Substitutions in a minibinder designed against the toxin RelE

A tyrosine on a strand of the target, in company with several arginines, marked the site addressed by this 93-residue helical minibinder. The target was the addiction module toxin RelE from Gammaproteobacteria. All structures and binding changes were computed predictions, and none was measured in the laboratory.

Target sequence: MRVISKKPIREFWERHPEGRPVLEEWFRKVSRLAAVSFPELRQVFRSADYVDGYTLFDVGGNKYRIATVIHYDRQRLYVREVMTHAEYDRNAWRRK

Starting binder sequence: GYKMTEEEQFLEEGYKIDKYDEFLAKILQEIKKAAQKKDYKTIREKTLELIKEMRKFRKKFGLKAEGIVADDIAFLRKVLGEELFRKYYLANQ

Here is the predicted structure of the unmutated complex.
Amino acid sequence: MRVISKKPIREFWERHPEGRPVLEEWFRKVSRLAAVSFPELRQVFRSADYVDGYTLFDVGGNKYRIATVIHYDRQRLYVREVMTHAEYDRNAWRRK
Amino acid sequence: GYKMTEEEQFLEEGYKIDKYDEFLAKILQEIKKAAQKKDYKTIREKTLELIKEMRKFRKKFGLKAEGIVADDIAFLRKVLGEELFRKYYLANQ
């Protein structure tokens, strides 16, 4: 899928350098993914969740969350927010 | 300190472009759903909205918007087919 964009991911790991390896691996894995539905995506990302039109990824175990919007027909993934677990619990990402 | 560096301003603009890209993509998904249902009123209304928002996006971001808009137009044409694309998109340029 085409990730729109790498910027929020890079900016996040610049603030959280310990997360860079797992976030880079997530980016590579998603960029190569050709899933055509959420069930297919979940076969690769077993902890992924679908909430209110958002696809939520767990990255680095329970350390990071990435909220996305995915259009499978266009193979586009829109990054809404890259967060620590604590930031995710505050639901700040839904307003963007 | 100083408000925003050139690097920070460049990154901020990138977020705004990404948000506009997603917004236009949402309108396209609505048009696709309307086309599947043969809801011509919604096709017409949402295609006009798309045209208006594409013009705003082009005005605000110039060349960075042009590639995104071109991809969106190609997808719209695929979704509507030639007849409806001519009727609802080309006719309103």

The starting binder's second helix lay across target Ile4, His71 and Tyr78, while its fourth helix reached target Arg2 and Arg74. Each step made substitutions in the running best, initially the starting design, and was compared with it.

Step 1. Asp21 to Leu in the second helix was combined with Asp71 to Pro in the fourth. Asp21 had touched target Ile4 and hydrogen-bonded to target Tyr78, and Asp71 had formed a salt bridge with target Arg2. Predicted affinity fell sharply. No reliable complex emerged, and the pair was dropped. Removing two acids from a basic surface may have been costly, as may placing proline in a helix.

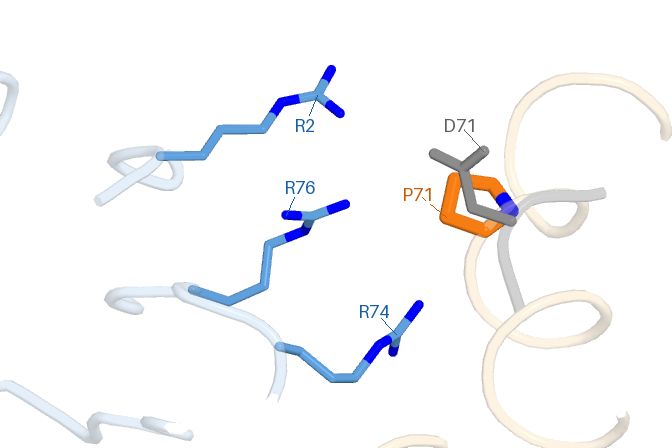
Asp71 to Pro, overlaid on the earlier pose near target Arg2, Arg74 and Arg76, with the old side chain gray, the new one orange and target residues blue. Only one of the repeated predictions is pictured each time, with dashes for its possible hydrogen bonds; a bond that most other predictions lack is treated as absent in the text.

Step 2. Phe10 to Trp in the first helix accompanied Phe75 to Val in the fourth. Phe10 had grazed target Lys7, and Phe75 had rested on target Arg74. The computed verdict was much worse. The variant could not be placed with confidence and was discarded. Valine probably covered less of the arginine than a ring did, although the larger tryptophan may also have interfered.

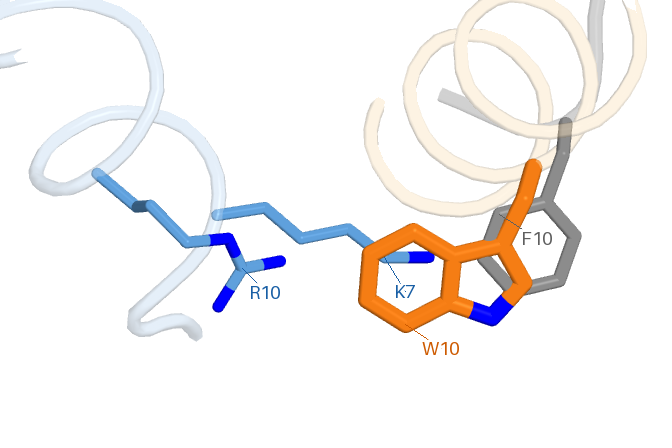
Phe10 to Trp, overlaid on the earlier pose near target Lys7 and Arg10.

Step 3. The substitutions were Phe10 to Gln, Glu22 to Phe and Asp72 to Lys. Phe10 had brushed target Lys7, second-helix Glu22 had contacted target Tyr78 and Arg80, and fourth-helix Asp72 had paired with target Arg74. Swapping these in was predicted to give a far weaker binder. No dependable pose was found, and none was kept. Two salt bridges had lost their acids, and the new lysine was likely repelled by arginine.

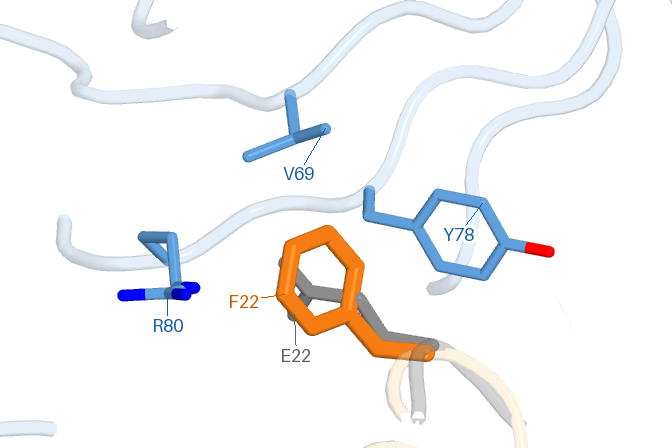
Glu22 to Phe, overlaid on the earlier pose near target Val69, Tyr78 and Arg80.

Step 4. Tyr15 to Phe and Asp21 to Tyr both lay in the second helix. Tyr15 had touched target Pro8 and hydrogen-bonded to target Glu11, while Asp21 had met target Ile4 and Tyr78. Modelled affinity came out far behind the running best. The docking was uncertain, and the variant was set aside. As in step 1, a larger, uncharged residue had replaced Asp21, a possible common cause.

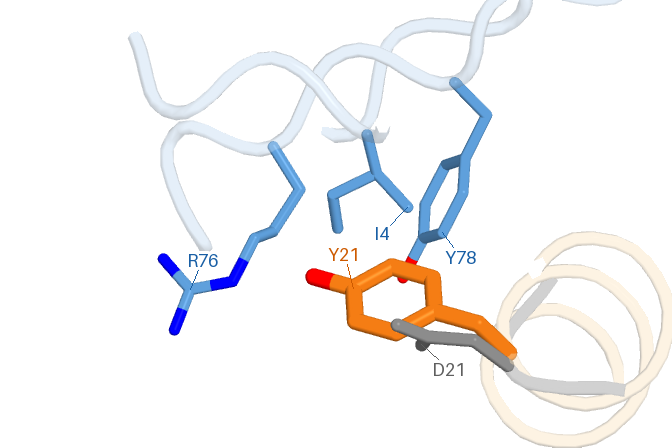
Asp21 to Tyr, overlaid on the earlier pose near target Ile4, Arg76 and Tyr78.

Step 5. Tyr15 to Phe was paired with Ala25 to Asp, also in the second helix. Tyr15 had contacted target Pro8 and Glu11, and Ala25 had sat against target Tyr78. Predicted binding improved, and the variant became the running best. Asp25 bridged to target Arg74 and hydrogen-bonded to target His71 and Tyr78, while Phe15 lay on target Ser5 and Lys7. Binder Asp18 and Asp21 took over target Arg2 from Asp71, and Asp21 left Tyr78. A carboxylate plausibly suited this cluster of hydrogen-bond donors, though neither substitution was tested alone. The result also cast suspicion on Tyr21 in step 4.

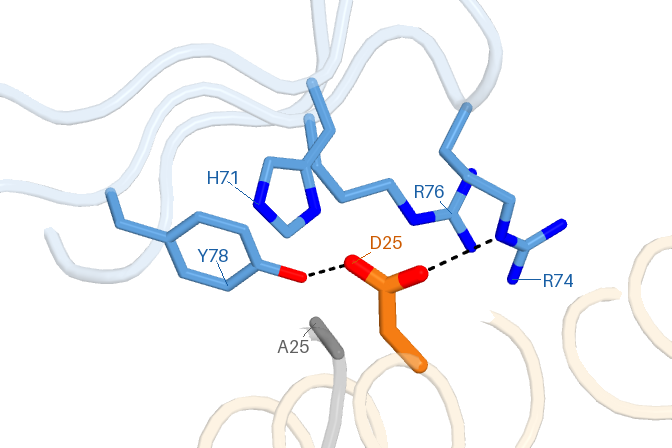
Ala25 to Asp, with target His71, Arg74, Arg76 and Tyr78.

Step 6. Glu6 to Phe, Gln29 to Arg and Phe75 to Trp fell in the first, second and fourth helices. Glu6 had lacked a steady partner, Gln29 had touched target His71, and Phe75 had covered target Asp73 and Arg74. Predicted affinity rose sharply, and all three were carried forward. Phe6 settled against target Trp13, Glu24 and Phe27, and binder Gln9 and Phe10 gained contact with target Lys6, Phe10 also reaching Ile9. Trp75 kept the old packing and added a hydrogen bond to the target Asp73 backbone, whereas Arg29 only skimmed target His71 and Arg74. Burial of the target's aromatic patch offered a likely, though unisolated, explanation.

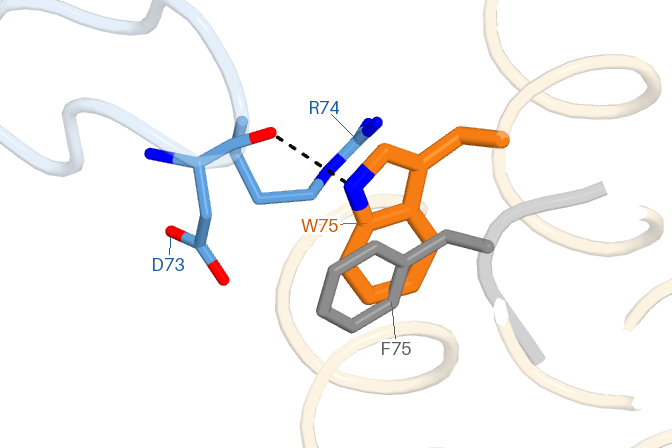
Phe75 to Trp, with target Asp73 and Arg74.

Step 7. Phe6 to Lys was made with Asp72 to Trp. Phe6 had occupied the patch around target Trp13 and Phe27, and Asp72 had bridged target Arg74 and Arg76. The call on predicted binding was much worse. No trustworthy pose remained, and both were rejected. A charge on an aromatic patch and an uncharged ring between arginines each seemed a poor match.

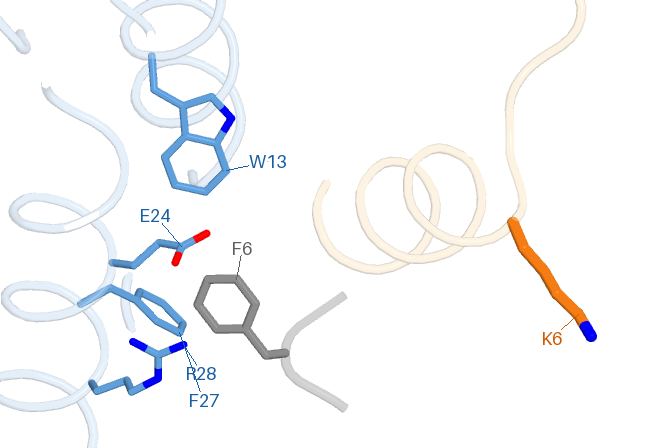
Phe6 to Lys, overlaid on the earlier pose near target Trp13, Glu24, Phe27 and Arg28.

Step 8. Phe6 to Pro accompanied Trp75 to Phe. Phe6 had lain on target Trp13, Glu24 and Phe27, and Trp75 on target Asp73 and Arg74. The exchange was expected to leave a much weaker binder and was not retained. Pro6 made no lasting contact, and binder Gln9 and Phe10 lost their hold on target Lys6 and Ile9. Phe75 still packed but lacked the backbone hydrogen bond. New polar contacts elsewhere evidently did not make up for the loosened first helix and the missing bond.

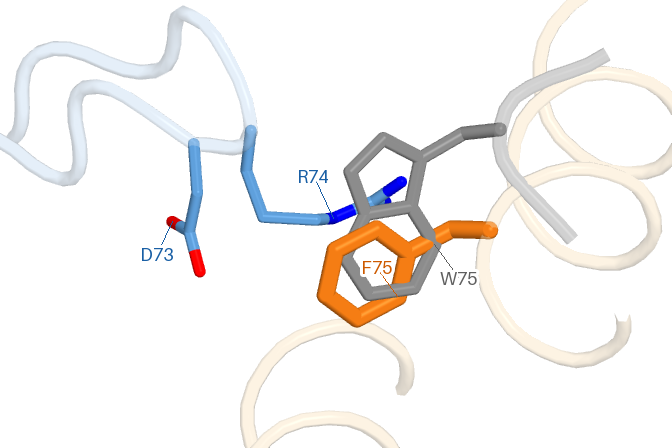
Trp75 to Phe, with target Asp73 and Arg74.

Step 9. Glu22 to Val and Arg29 to Gln were joined by Ile68 to Glu in the fourth helix. Glu22 had rested on target Tyr78, Arg29 had grazed target His71 and Arg74, and Ile68 had leaned on target Arg2. Computed affinity trailed the running best by a wide margin, so the set was dropped. Val22 and Gln29 made only marginal contacts, while Glu68 gained a salt bridge to Arg2. Poorer coverage of Tyr78, or crowding of acids around Arg2, may have outweighed that gain.

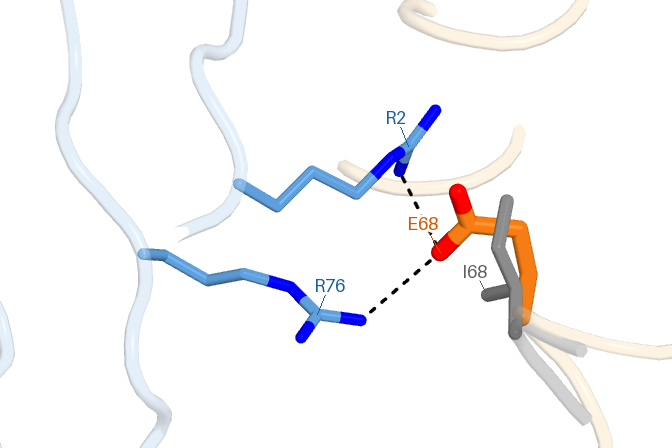
Ile68 to Glu, with target Arg2 and Arg76.

Step 10. Asp21 to Pro was combined with Asp25 to Asn. Asp21 had by then bridged target Arg2 and Arg76, and Asp25 had engaged target Arg74 and Tyr78. Predicted binding deteriorated greatly. The complex was not confidently modelled, and the pair was discarded. Both charges were gone, and proline may have distorted the second helix.

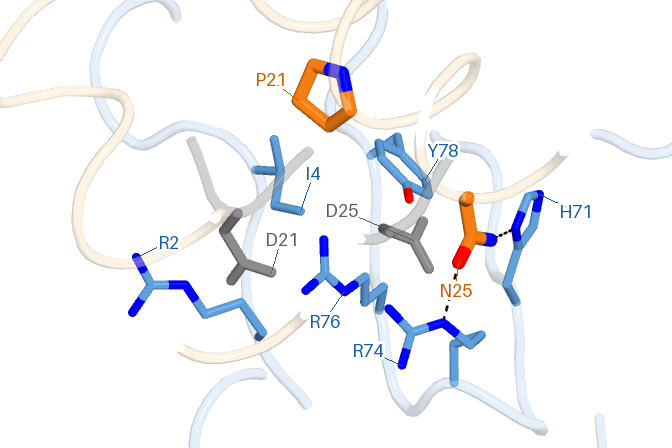
Asp25 to Asn and Asp21 to Pro, with target Arg2, Ile4, His71, Arg74, Arg76 and Tyr78.

Step 11. Phe10 to Arg was tested with Asp21 to Glu. Phe10 had nestled among target Lys6, Ile9, Trp13 and Phe27, and Asp21 had touched target Ile4 while bridging Arg2 and Arg76. Predicted affinity went steeply down. The pose became unreliable, and neither was kept. Arginine probably suited a greasy patch with a basic rim poorly. Glutamate preserved the charge, but its extra length may have mattered.

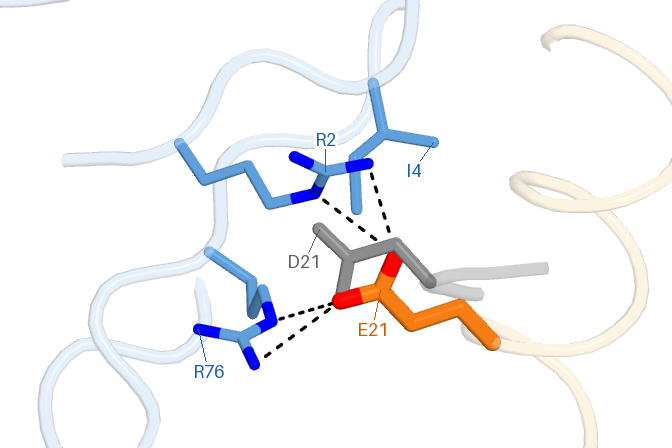
Asp21 to Glu, with target Arg2, Ile4 and Arg76.

Step 12. The second helix received Asp18 to Asn, Glu22 to Gln and Lys32 to Arg. Asp18 had bridged target Arg2 and Lys6, Glu22 had touched target Tyr78, and Lys32 had paired with target Asp73. The prediction was far worse. No convincing arrangement resulted, and the variant was abandoned. Shapes changed little, which pointed toward the loss of negative charge.

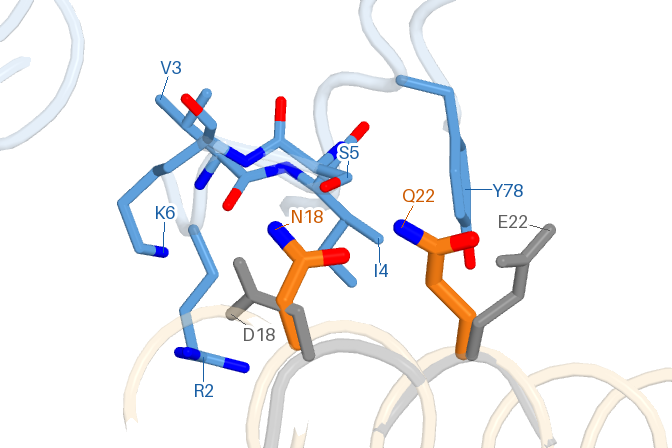
Asp18 to Asn and Glu22 to Gln, overlaid on the earlier pose near target Arg2, Ile4, Ser5, Lys6 and Tyr78.

Step 13. Gln9 to Tyr in the first helix accompanied Phe15 to Tyr. Gln9 had touched target Lys6, and Phe15 had packed against target Lys6, Lys7 and Arg10. Introducing the tyrosines was predicted to weaken binding greatly, and they were not kept. Both reached Lys6, but Tyr15 lost Arg10, binder Glu12 lost its salt bridge to that arginine, and binder Asp18 left the Lys6 backbone. The added bulk may have displaced this region, despite some new contacts nearby.

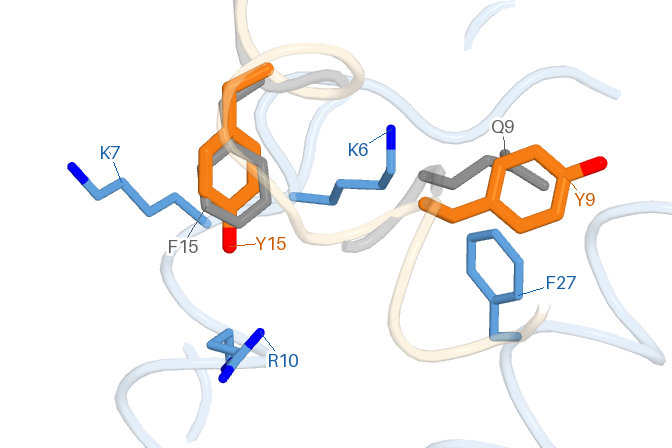
Phe15 to Tyr and Gln9 to Tyr, with target Lys6, Lys7, Arg10 and Phe27.

Step 14. Glu12 to Asp in the second helix was paired with Ile68 to Phe. Glu12 had bridged to target Arg10, and Ile68 had rested on target Arg2. Modelled affinity came out well behind, and the running best stood. Both contacts survived, binder Glu22 gained target Ile4, and binder Trp75 lost packing on target Asp73. These small shifts did not explain so large a drop.

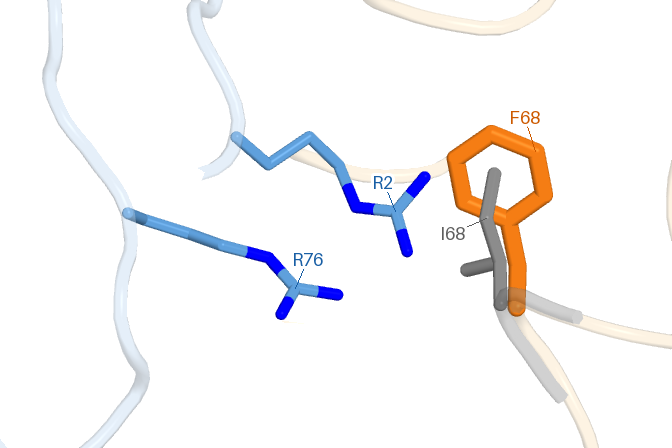
Ile68 to Phe, with target Arg2 and Arg76.

Step 15. Asp21 to Tyr was combined with Ile68 to Val. Both original residues had touched target Arg2, with Asp21 also reaching target Ile4 and Arg76. Expected binding deteriorated severely. No secure pose was obtained, and the pair was rejected. Tyrosine could not replace the salt bridges, and the shorter valine may have compounded the loss.

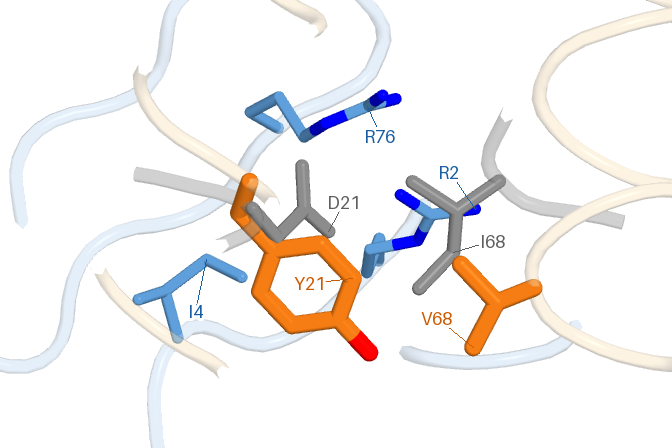
Asp21 to Tyr and Ile68 to Val, with target Arg2, Ile4 and Arg76.

Step 16. Leu11 to Ser, in the loop after the first helix, accompanied Glu22 to Asp. Leu11 had brushed target Arg10, and Glu22 had lain on target Tyr78. Predicted affinity went up, and the variant became the running best. Ser11 remained peripheral, while Asp22 kept the packing and added a hydrogen bond to Tyr78. Binder Trp75 lost packing on target Asp73. The shorter acid plausibly met the tyrosine hydroxyl better, although serine may also have helped the loop.

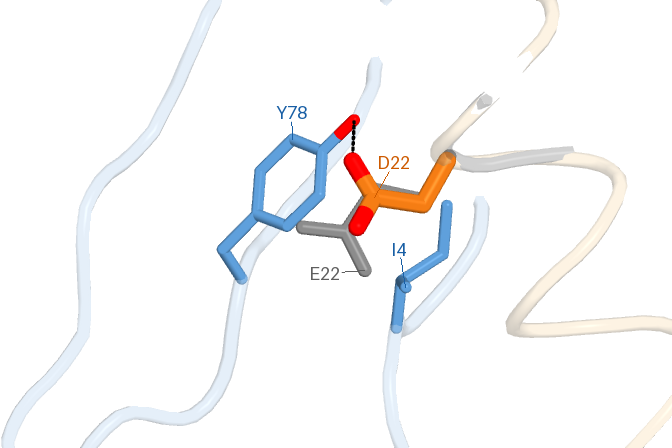
Glu22 to Asp, with target Ile4 and Tyr78.

Step 17. Gln9 to Ser was made with Phe10 to Ile. Gln9 had touched target Lys6 and Phe27, and Phe10 had contacted both, along with target Ile9 and Trp13. The computed call was much worse, and both were dropped. Ser9 retained only Lys6, and Ile10 kept only Trp13 and a backbone hydrogen bond to target Arg10. The smaller side chains apparently underfilled the patch, which a new salt bridge from binder Glu7 to target Arg20 did not offset.

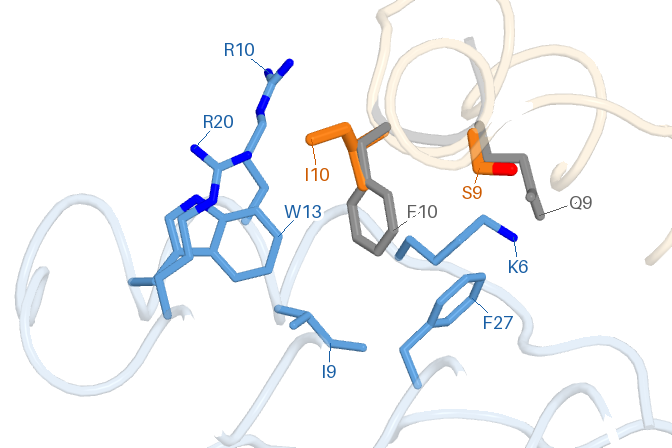
Phe10 to Ile and Gln9 to Ser, with target Lys6, Ile9, Arg10, Trp13, Arg20 and Phe27.

Step 18. Asp22 to Met was paired with Trp75 to Gln. Asp22 had hydrogen-bonded to target Tyr78, and Trp75 to the target Asp73 backbone while covering Arg74. The swap was predicted to give a weaker binder and was not adopted. Met22 packed on target Ile4 and Tyr78, Gln75 still touched Arg74, and binder Asp71 gained a salt bridge to it. Both hydrogen bonds were lost, which probably accounted for the decline.

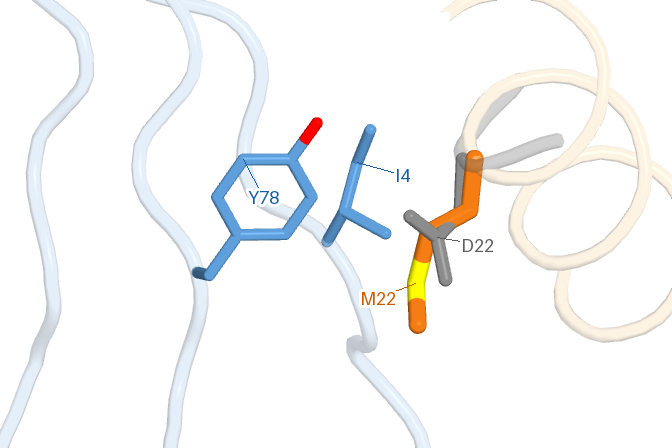
Asp22 to Met, with target Ile4 and Tyr78.

The best design overall came from step 16 and carried Glu6 to Phe, Leu11 to Ser, Tyr15 to Phe, Glu22 to Asp, Ala25 to Asp, Gln29 to Arg and Phe75 to Trp. Its interface was modelled with confidence, and its predicted binding far exceeded that of the starting design.

Final binder sequence: GYKMTFEEQFSEEGFKIDKYDDFLDKILREIKKAAQKKDYKTIREKTLELIKEMRKFRKKFGLKAEGIVADDIAWLRKVLGEELFRKYYLANQ

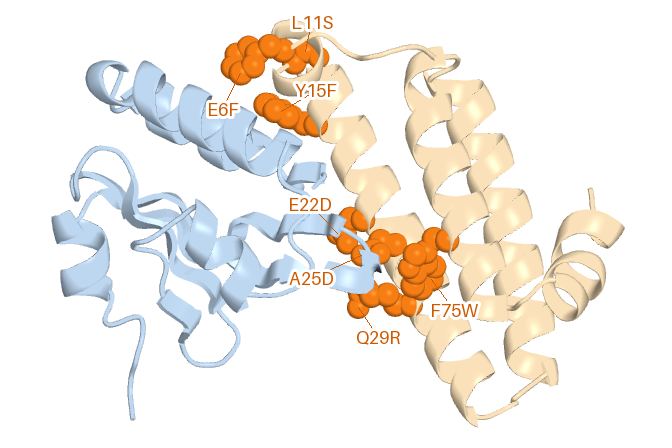
The final complex, with the target pale blue, the binder pale orange and side chains differing from the start as orange spheres.

Because substitutions always came in groups, preferences at single positions remained inferences. The predictions favored short acids along the target's strands: binder Asp18 and Asp21 against Arg2 and its basic neighbors, Asp22 and Asp25 at Tyr78, and Asp25 and Asp72 at Arg74. They also favored aromatic rings, with binder Phe6 and Phe10 on target Trp13 and Phe27, Phe15 along target Lys6, Lys7 and Arg10, and Trp75 over target Arg74, bonded to the Asp73 backbone. Binder Gln9, Glu12, Lys32 and Ile68 supplied supporting contacts with target Lys6, Arg10, Asp73 and Arg2, respectively. The predictions disfavored variants that neutralized the acids, replaced Asp21 or Ile68, put proline in a helix, or exchanged the rings for smaller or positively charged side chains.